Q: What is the target, and where on it does the binder sit? The two sequences to begin from are these.
Target: MKTIDNSTHTIAKPPLSPPDISLVERAFLRSLDMLHLSTRDPEAVRLAALAIHLFQTGLHDEDFLRRALLEAGEQRDDR
Starting binder: SSIYSARLIFRIALVEAVIASVRNSDNKEYYKPVIREYIELLERLKEEVKEEGDEEDEEVIEELIEILKKLLKKL

A model of the two together, with the target as the first chain:
């Protein structure tokens, strides 16, 4: 059991508010479009999770977030 | 249909993230209003998907809504 699951650290990752959801979703959707990724591609699932994670760790600028997602997807964009 | 499927993929990730956050939190009541908001977002996407006739995506959305409703009751 992790010692940090208690209240002393308060590891409640702030949930995305509606404006945050819109921002991250726009960056994600744009990245899929620019990468020409199918929604059936497992990479799309990975990028969605990555987008939320990056936002939660402090990447709040929509363009920077989109560029980070594009870069991550390009490392696998040989299709 | 491709844009709705992409929005659904994103919302699945969103639901998984909030579940993990609740699981790891000592202040679970903090998430009640957030979970209610996410249910509303999913209800709206469900209506859009229903209008498109995408039964498979609609069923997924319904499952997500039920998961969040059950989580909300535990809090």
């Amino acid at each position: 059991m992790k010692t940090i699951d208690n209240s002393t650290h308060t590891i409640a990752k702030p949930p995305l508010s509606p404006p945050d959801i819109s921002l991250v979703e726009r960056a994600f959707l744009r990245s899929l479009d620019m990468l020409h990724l199918s929604t059936r591609d497992p990479e799309a699932v990975r990028l969605a999770a990555l987008a939320i994670h990056l936002f939660q760790t402090g990447l709040h600028d929509e363009d920077f977030l989109r560029r980070a997602l594009l870069e991550a997807g390009e490392q696998r964009d040989d299709r | 249909s491709s844009i709705y499927s992409a929005r659904l993929i994103f919302r699945i990730a969103l639901v998984e993230a909030v579940i993990a956050s609740v699981r790891n939190s000592d202040n679970k009541e903090y998430y009640k209003p957030v979970i209610r908001e996410y249910i509303e977002l999913l209800e709206r996407l469900k209506e859009e998907v229903k209008e498109e006739g995408d039964e498979e995506d609609e069923e997924v959305i319904e499952e997500l809504i039920e998961i969040l409703k059950k989580l909300l009751k535990k809090l």

A: The target is a DUF2783 domain-containing protein from Rhizobiaceae, and the sequence shown may be just one domain of it. The binder is a 75-residue minibinder. Its helix 1 and helix 2 lie against a mostly greasy surface built from the target's helices, with I21, V24, F28, L29, A48 and I52 prominent in it. Around that surface are the target's acidic E25, its T39, and a stretch holding K13, P15, L16 and P18. Structures and binding effects alike are a prediction model's reasonable guesses, not measurements.

Q: What does the starting binder do there?

A: In the model, helix 1 supplies most of the contacts. The binder's F10 packs against the target's V24, E25, F28 and I52, while L14 reaches L16, I21 and I52. A13 rests on A48, I9 covers T39, A44 and V45, and S5 sits by T39. R7 and R11 both form salt bridges with E25. From helix 2, Y30, Y31 and V34 meet P15, E37 lies against P18, and Y38 packs on I21 while its side chain hydrogen-bonds to the backbone of L16. This design is the first reference.

Q: Take D26P, in the loop between the binder's first two helices. If it were the only difference from the reference, would binding remain the same?

A: Yes, it is predicted to remain about the same. D26 only grazes the target's S7, and P26 only grazes T10. The binder's R7 does lose its packing on L29, but keeps its salt bridge with E25. The likely reason for the small effect is that position 26 has little contact to lose. The reference stays as it was.

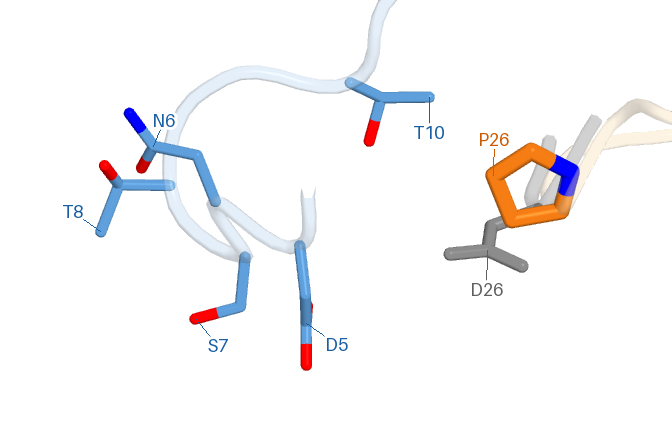
The mutation D26P, with the old side chain in gray, the new one in orange, and the target's D5, N6, S7, T8 and T10 in blue. Only one of the repeated predictions is pictured each time, with dashes for its possible hydrogen bonds; some don't hold up in repeat predictions, and the text doesn't count them.

Q: Next candidate: S5L, near the start of helix 1. Keep or toss, binding-wise?

A: Toss; binding is predicted to worsen. The serine packs on the target's T39, and so does the leucine, so the list of contacts doesn't show what goes wrong. One plausible reading is that the bulkier side chain fits less comfortably beside T39. The starting design remains the reference.

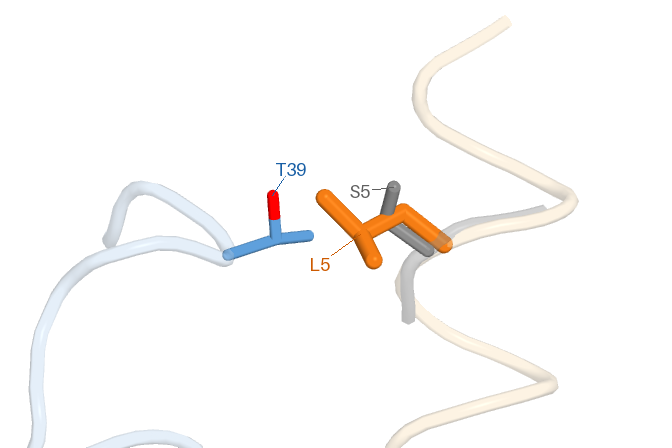
The mutation S5L beside the target's T39.

Q: Were the binder to carry Y4L, one position earlier on helix 1, how would it fare against the target relative to the reference?

A: Likely better than the reference, by the model's estimate. The contacts don't explain why: neither Y4 nor L4 holds a steady contact with the target, and elsewhere Y38 even loses its hydrogen bond to the backbone of L16. The benefit, if real, must come from something other than a new contact at position 4. Y4L is carried forward, and the design containing it becomes the reference.

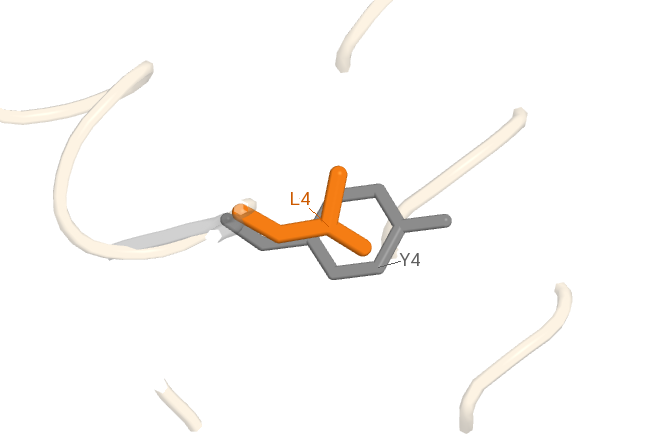
The mutation Y4L, with no target residue close enough to be drawn.

Q: Now a triple candidate, F10N/A13R/V34Y, with two mutations on helix 1 and one on helix 2. What is its impact on the binding strength of this binder?

A: Predicted binding strength decreases, and by a large margin. The reference's F10 packs on the target's V24, E25, F28 and I52. N10 keeps I52, adds A48 and hydrogen-bonds to the backbone of A48, but gives up the other three. A13 rests on A48, whereas R13 makes only glancing contact with V45 and A49. Y34 still meets P15, as V34 does. The whole binder also shifts: A6 gains a backbone-to-backbone hydrogen bond with T39 and packing on A44 and V45, while S5 leaves T39. Trading a large aromatic ring for a small polar group on a greasy surface is a likely cost, but the three mutations can't be separated here. None is kept.

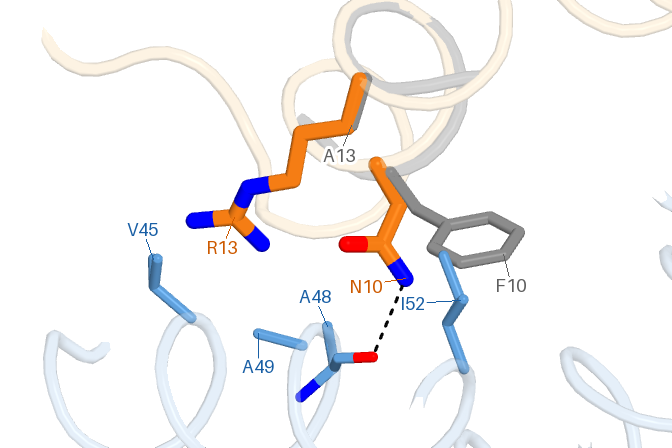
The mutations F10N and A13R, with the old binder laid onto the new pose, near the target's V45, A48, A49 and I52.

Q: And A13Y alone, would that be a gain or a loss for binding to the target?

A: A loss, and a large one, according to the prediction. In the reference, A13 is a small side chain resting against the target's A48. With Y13, the model no longer settles on a placement it trusts, so there are no reliable new contacts to describe. The probable reason is size: a tyrosine needs far more room than an alanine. The reference still carries A13.

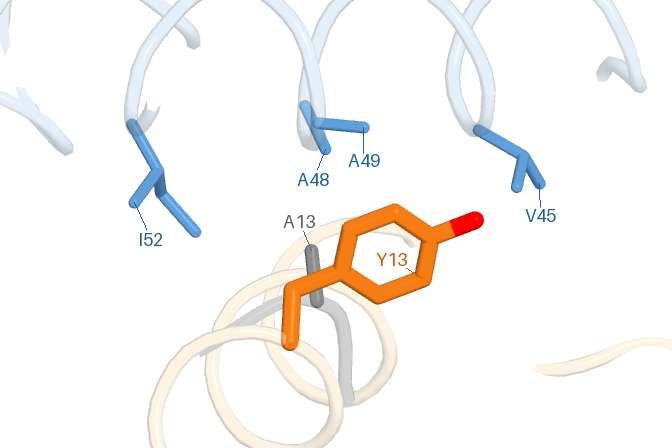
The mutation A13Y near the target's V45, A48, A49 and I52.

Q: Consider A13Y/L14F/E37Y, which has that same tyrosine plus two more aromatics. If these were the only differences from the reference, would binding remain the same?

A: No, it is expected to decrease, again by a lot. The reference has A13 on the target's A48, L14 on I21 and I52, and E37 on P18. The model gives no trustworthy placement for the triple mutant, so what replaces those contacts is unknown. A13Y is already strongly unfavorable alone, which may be enough to account for the result; this candidate says nothing firm about L14F or E37Y. The reference is unchanged.

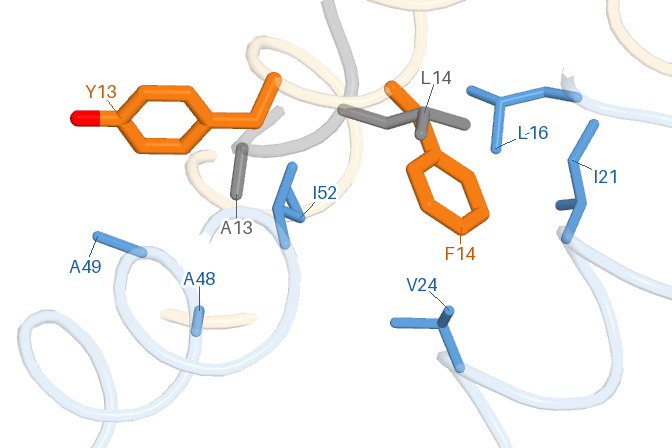
The mutations A13Y and L14F near the target's L16, I21, V24, A48, A49 and I52.

Q: Y30W swaps one aromatic for a larger one at the start of helix 2. Keep or toss?

A: Either; binding is predicted to be essentially unaffected. Y30 packs on the target's P15, and W30 has no steady contact. Other binder residues make up ground, though: Y31 now packs on P15, L14 reaches L16, and Y38 regains its hydrogen bond to the backbone of L16. These gains may offset the loss. Y30 stays in the reference.

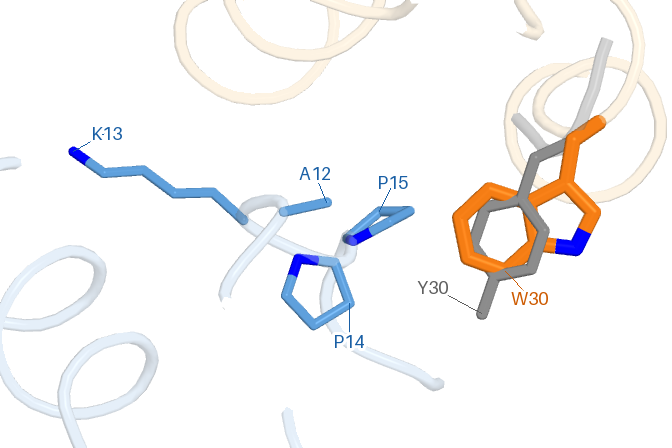
The mutation Y30W near the target's A12, K13, P14 and P15.

Q: How would the binder fare with L14F as its only change from the reference?

A: Likely much worse than the reference, in the model's view. That is surprising from the contacts alone. L14 packs on the target's I21 and I52; F14 keeps both and adds L16, and Y38 regains its hydrogen bond to the L16 backbone. More contacts don't guarantee a better fit, and the bulkier, rigid ring may be poorly accommodated here. L14 stays.

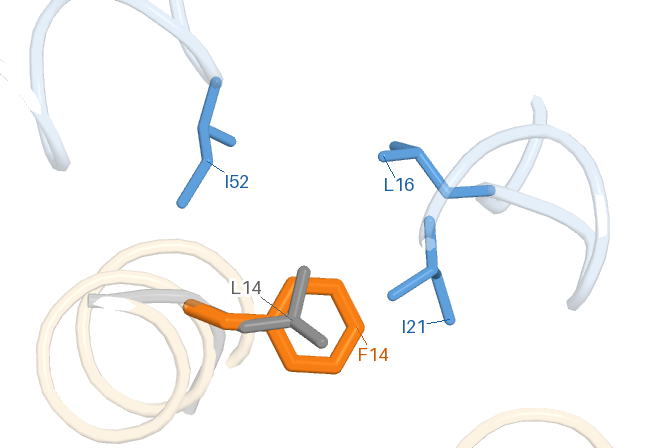
The mutation L14F near the target's L16, I21 and I52.

Q: A17D puts an acidic side chain further along helix 1. What is its impact on binding strength?

A: Predicted binding strength increases. A17 only brushes the target's I52. D17 packs on I52, forms a salt bridge with K13 and hydrogen-bonds with Q56. The likely reason is charge: an acid placed near a lysine has a natural partner. A17D is carried forward, so the reference now holds Y4L and A17D.

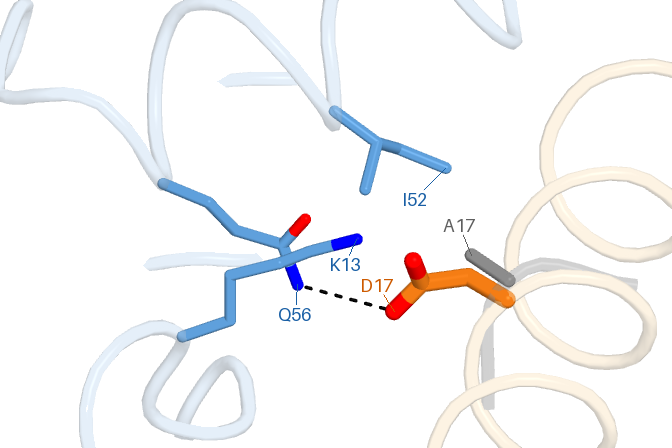
The mutation A17D near the target's K13, I52 and Q56.

Q: Would Y38P, on helix 2, be a gain or a loss for binding to the target?

A: A loss, by prediction. Y38 packs on the target's I21, while P38 has no steady contact, and the binder's L14 also lets go of I52. Proline tends to disrupt the middle of a helix, which may contribute to the harm. Y38 remains in the reference.

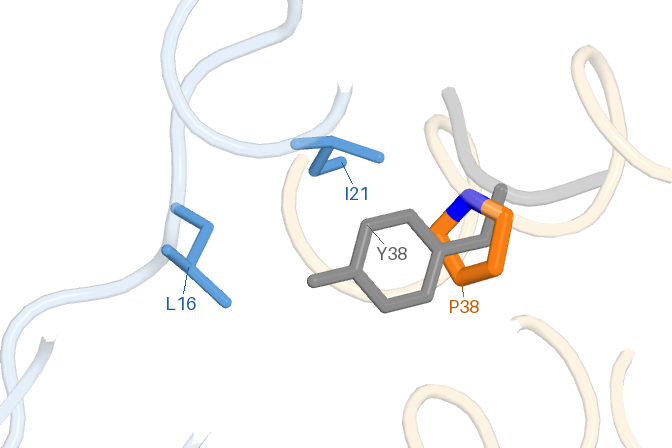
The mutation Y38P near the target's L16 and I21.

Q: Suppose Y31K is the only difference from the reference. Does binding remain the same?

A: No, it is predicted to decrease. Y31 makes only slight contact with the target's K13 in this reference, and K31 makes no steady contact at all. The larger changes are nearby: D17 loses its salt bridge with K13, and Y30 comes off P15. Y38 regains its hydrogen bond to the L16 backbone, but that doesn't appear to compensate. A second positive charge near K13 is probably unwelcome. Y31 stays.

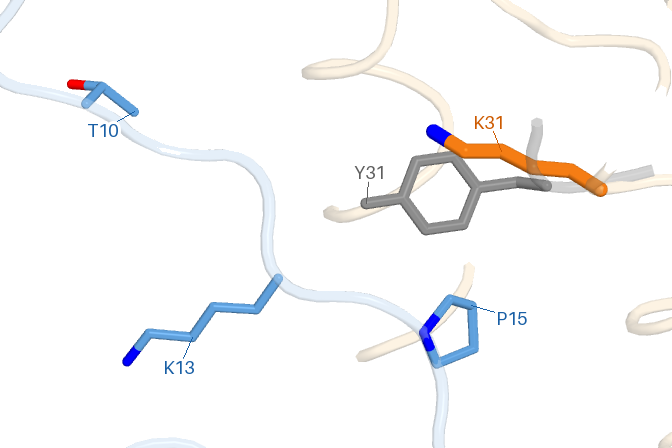
The mutation Y31K near the target's T10, K13 and P15.

Q: E37Q removes a charge from helix 2 but barely changes the side chain's size. Keep or toss?

A: Either; predicted binding is about the same. Both E37 and Q37 pack on the target's P18. Proline's side chain carries no charge for the glutamate to pair with, which may be why losing the charge matters little. The reference keeps E37.

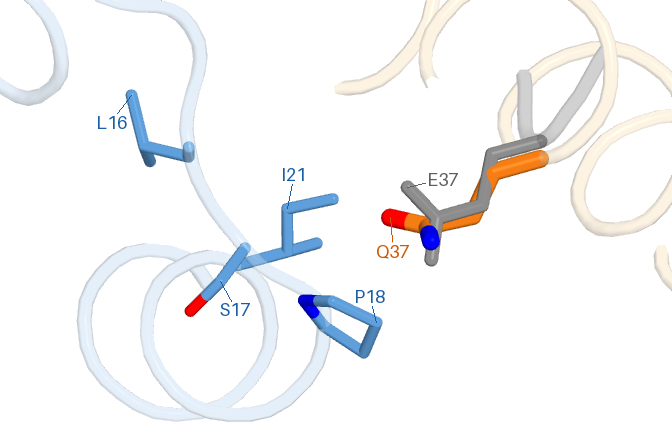
The mutation E37Q near the target's L16, S17, P18 and I21.

Q: I9L/A13I/V34L exchanges three greasy side chains for other greasy ones. How would the binder fare relative to the reference?

A: Likely worse than the reference, the model suggests. L9 keeps I9's contacts with the target's T39, A44 and V45, and L34 stays on P15 as V34 does. I13 holds A48 and adds A49 and I52. There are further gains, with L14 on L16, V18 on P15, and Y38 bonded to the L16 backbone. Against them, S5 leaves T39, D17 stops packing on I52, and Y30 leaves P15. The extra bulk at position 13 may push neighbors out of place, but the candidate doesn't isolate it. All three mutations are dropped.

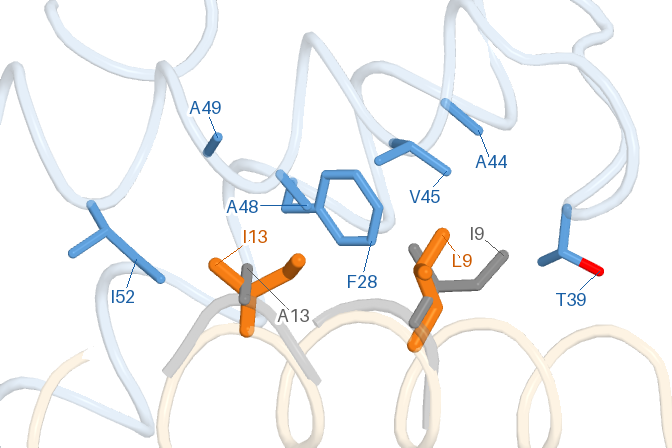
The mutations I9L and A13I near the target's F28, T39, A44, V45, A48, A49 and I52.

Q: What does R7K/F10L/E37A do to binding strength?

A: Predicted binding strength is roughly unaffected. K7 still packs on the target's E25 and L29 but loses R7's salt bridge with E25. L10 keeps all of F10's partners, V24, E25, F28 and I52, and adds A48. A37 only skims P18, where E37 packs. Elsewhere, I9 reaches F28, L14 reaches L16, and Y38 bonds to the L16 backbone. Leucine is still greasy, which probably helps it stand in for phenylalanine, though small gains and losses could be canceling within the trio. The reference doesn't change.

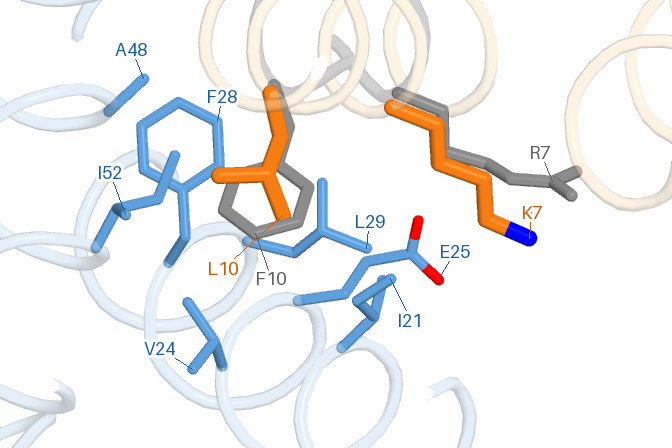
The mutations R7K and F10L near the target's I21, V24, E25, F28, L29, A48 and I52.

Q: R11F replaces a charged side chain with an aromatic one. A gain or a loss?

A: Neither one, as far as the model can tell. R11 has a salt bridge with the target's E25; F11 merely grazes that residue, and L41 loses its packing on I21. A likely cushion is the binder's R7, which also pairs with E25. R11 stays in the reference.

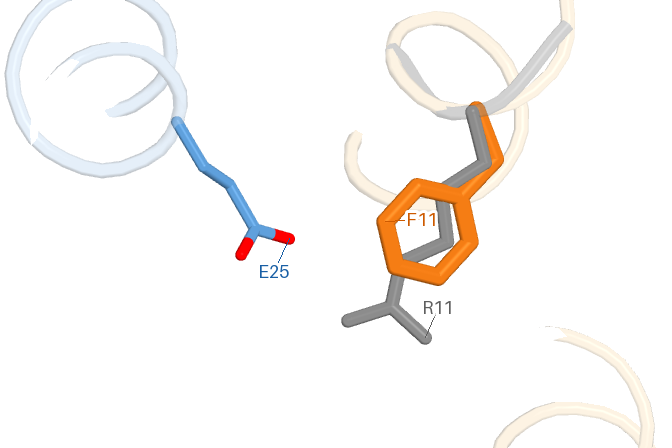
The mutation R11F near the target's E25.

Q: With F10Y/A13E/L14S as the only differences from the reference, all on helix 1, would binding remain the same?

A: No, it is predicted to decrease sharply. The reference has F10 on the target's V24, E25, F28 and I52, A13 on A48, and L14 on I21 and I52. The model finds no dependable placement for the mutant, so its contacts can't be read. All three mutations add polarity to a greasy surface, a plausible cause, but their shares can't be told apart. The reference stands.

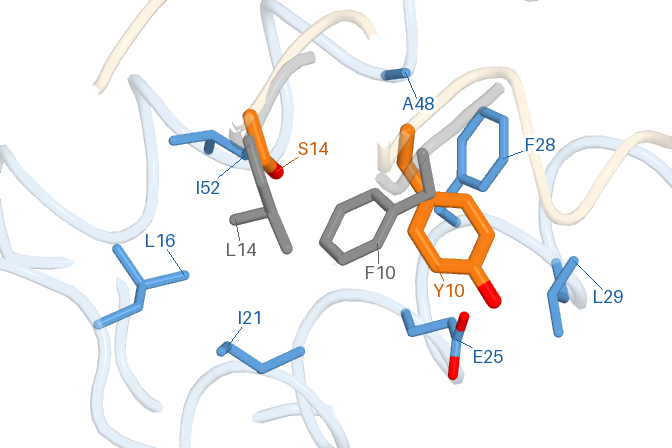
The mutations F10Y and L14S, with the variant laid onto the earlier design's pose, near the target's L16, I21, E25, F28, L29, A48 and I52.

Q: Y30F/I35L/L45F spans helix 2. Keep or toss, binding-wise?

A: Keep; binding is predicted to improve. F30 packs on the target's P15 just as Y30 does. Positions 35 and 45 have no steady target contact before or after. The contacts therefore don't explain the gain, and it can't be assigned to any one of the three. All three are carried forward together.

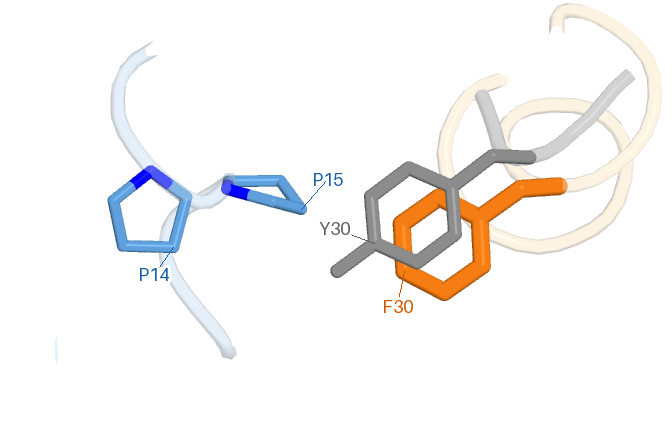
The mutation Y30F near the target's P14 and P15.

Q: Which design ends up best, and how does it compare with the starting one?

A: The best is the one carrying Y4L/A17D/Y30F/I35L/L45F, and it is predicted to bind far better than the start. The model is confident of its interface, which keeps the original greasy core and both arginine salt bridges with E25, and adds D17's contacts with K13, I52 and Q56.
Final binder: SSILSARLIFRIALVEDVIASVRNSDNKEFYKPVLREYIELLERFKEEVKEEGDEEDEEVIEELIEILKKLLKKL

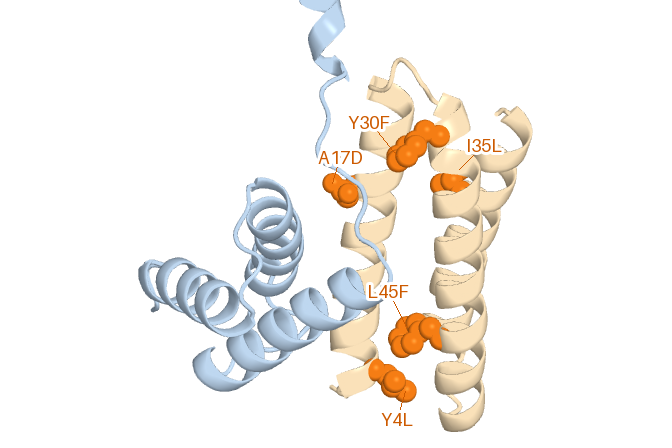
The whole final complex, with the target in pale blue, the binder in pale orange, and the side chains that differ from the start as orange spheres.

Q: What, then, does this target want from a binder?

A: The predictions favor a greasy, closely fitted helix 1. Position 10 faces V24, E25, F28 and I52 and suits a large greasy side chain: phenylalanine serves, and leucine is tolerated within a neutral trio. Asparagine and tyrosine appear there only in losing combinations, so their own effects are uncertain. Position 13, against A48, should stay small. Tyrosine alone is strongly unfavorable, and arginine, glutamate and isoleucine occur only in losing sets. Position 14 favors leucine over phenylalanine, even though phenylalanine makes more contacts. Position 5, by T39, favors serine over leucine.

Charge helps where it has a partner. An acid at position 17 is the clearest single gain, matching K13. Arginines at 7 and 11 suit E25, yet losing one of those salt bridges appears tolerable.

On helix 2, position 30 accepts tyrosine or tryptophan about equally, and phenylalanine belongs to a winning trio. Tyrosine is favored over lysine at 31 and over proline at 38. Position 37 is forgiving, at least of glutamine. Positions 9 and 34 remain unresolved, because their mutations were only seen in groups.

What to avoid is bulk at 13, a positive charge near K13, and proline within helix 2. Y4L adds a caution: a change can be predicted to help without touching the target, so a contact list is a guide and not a full account.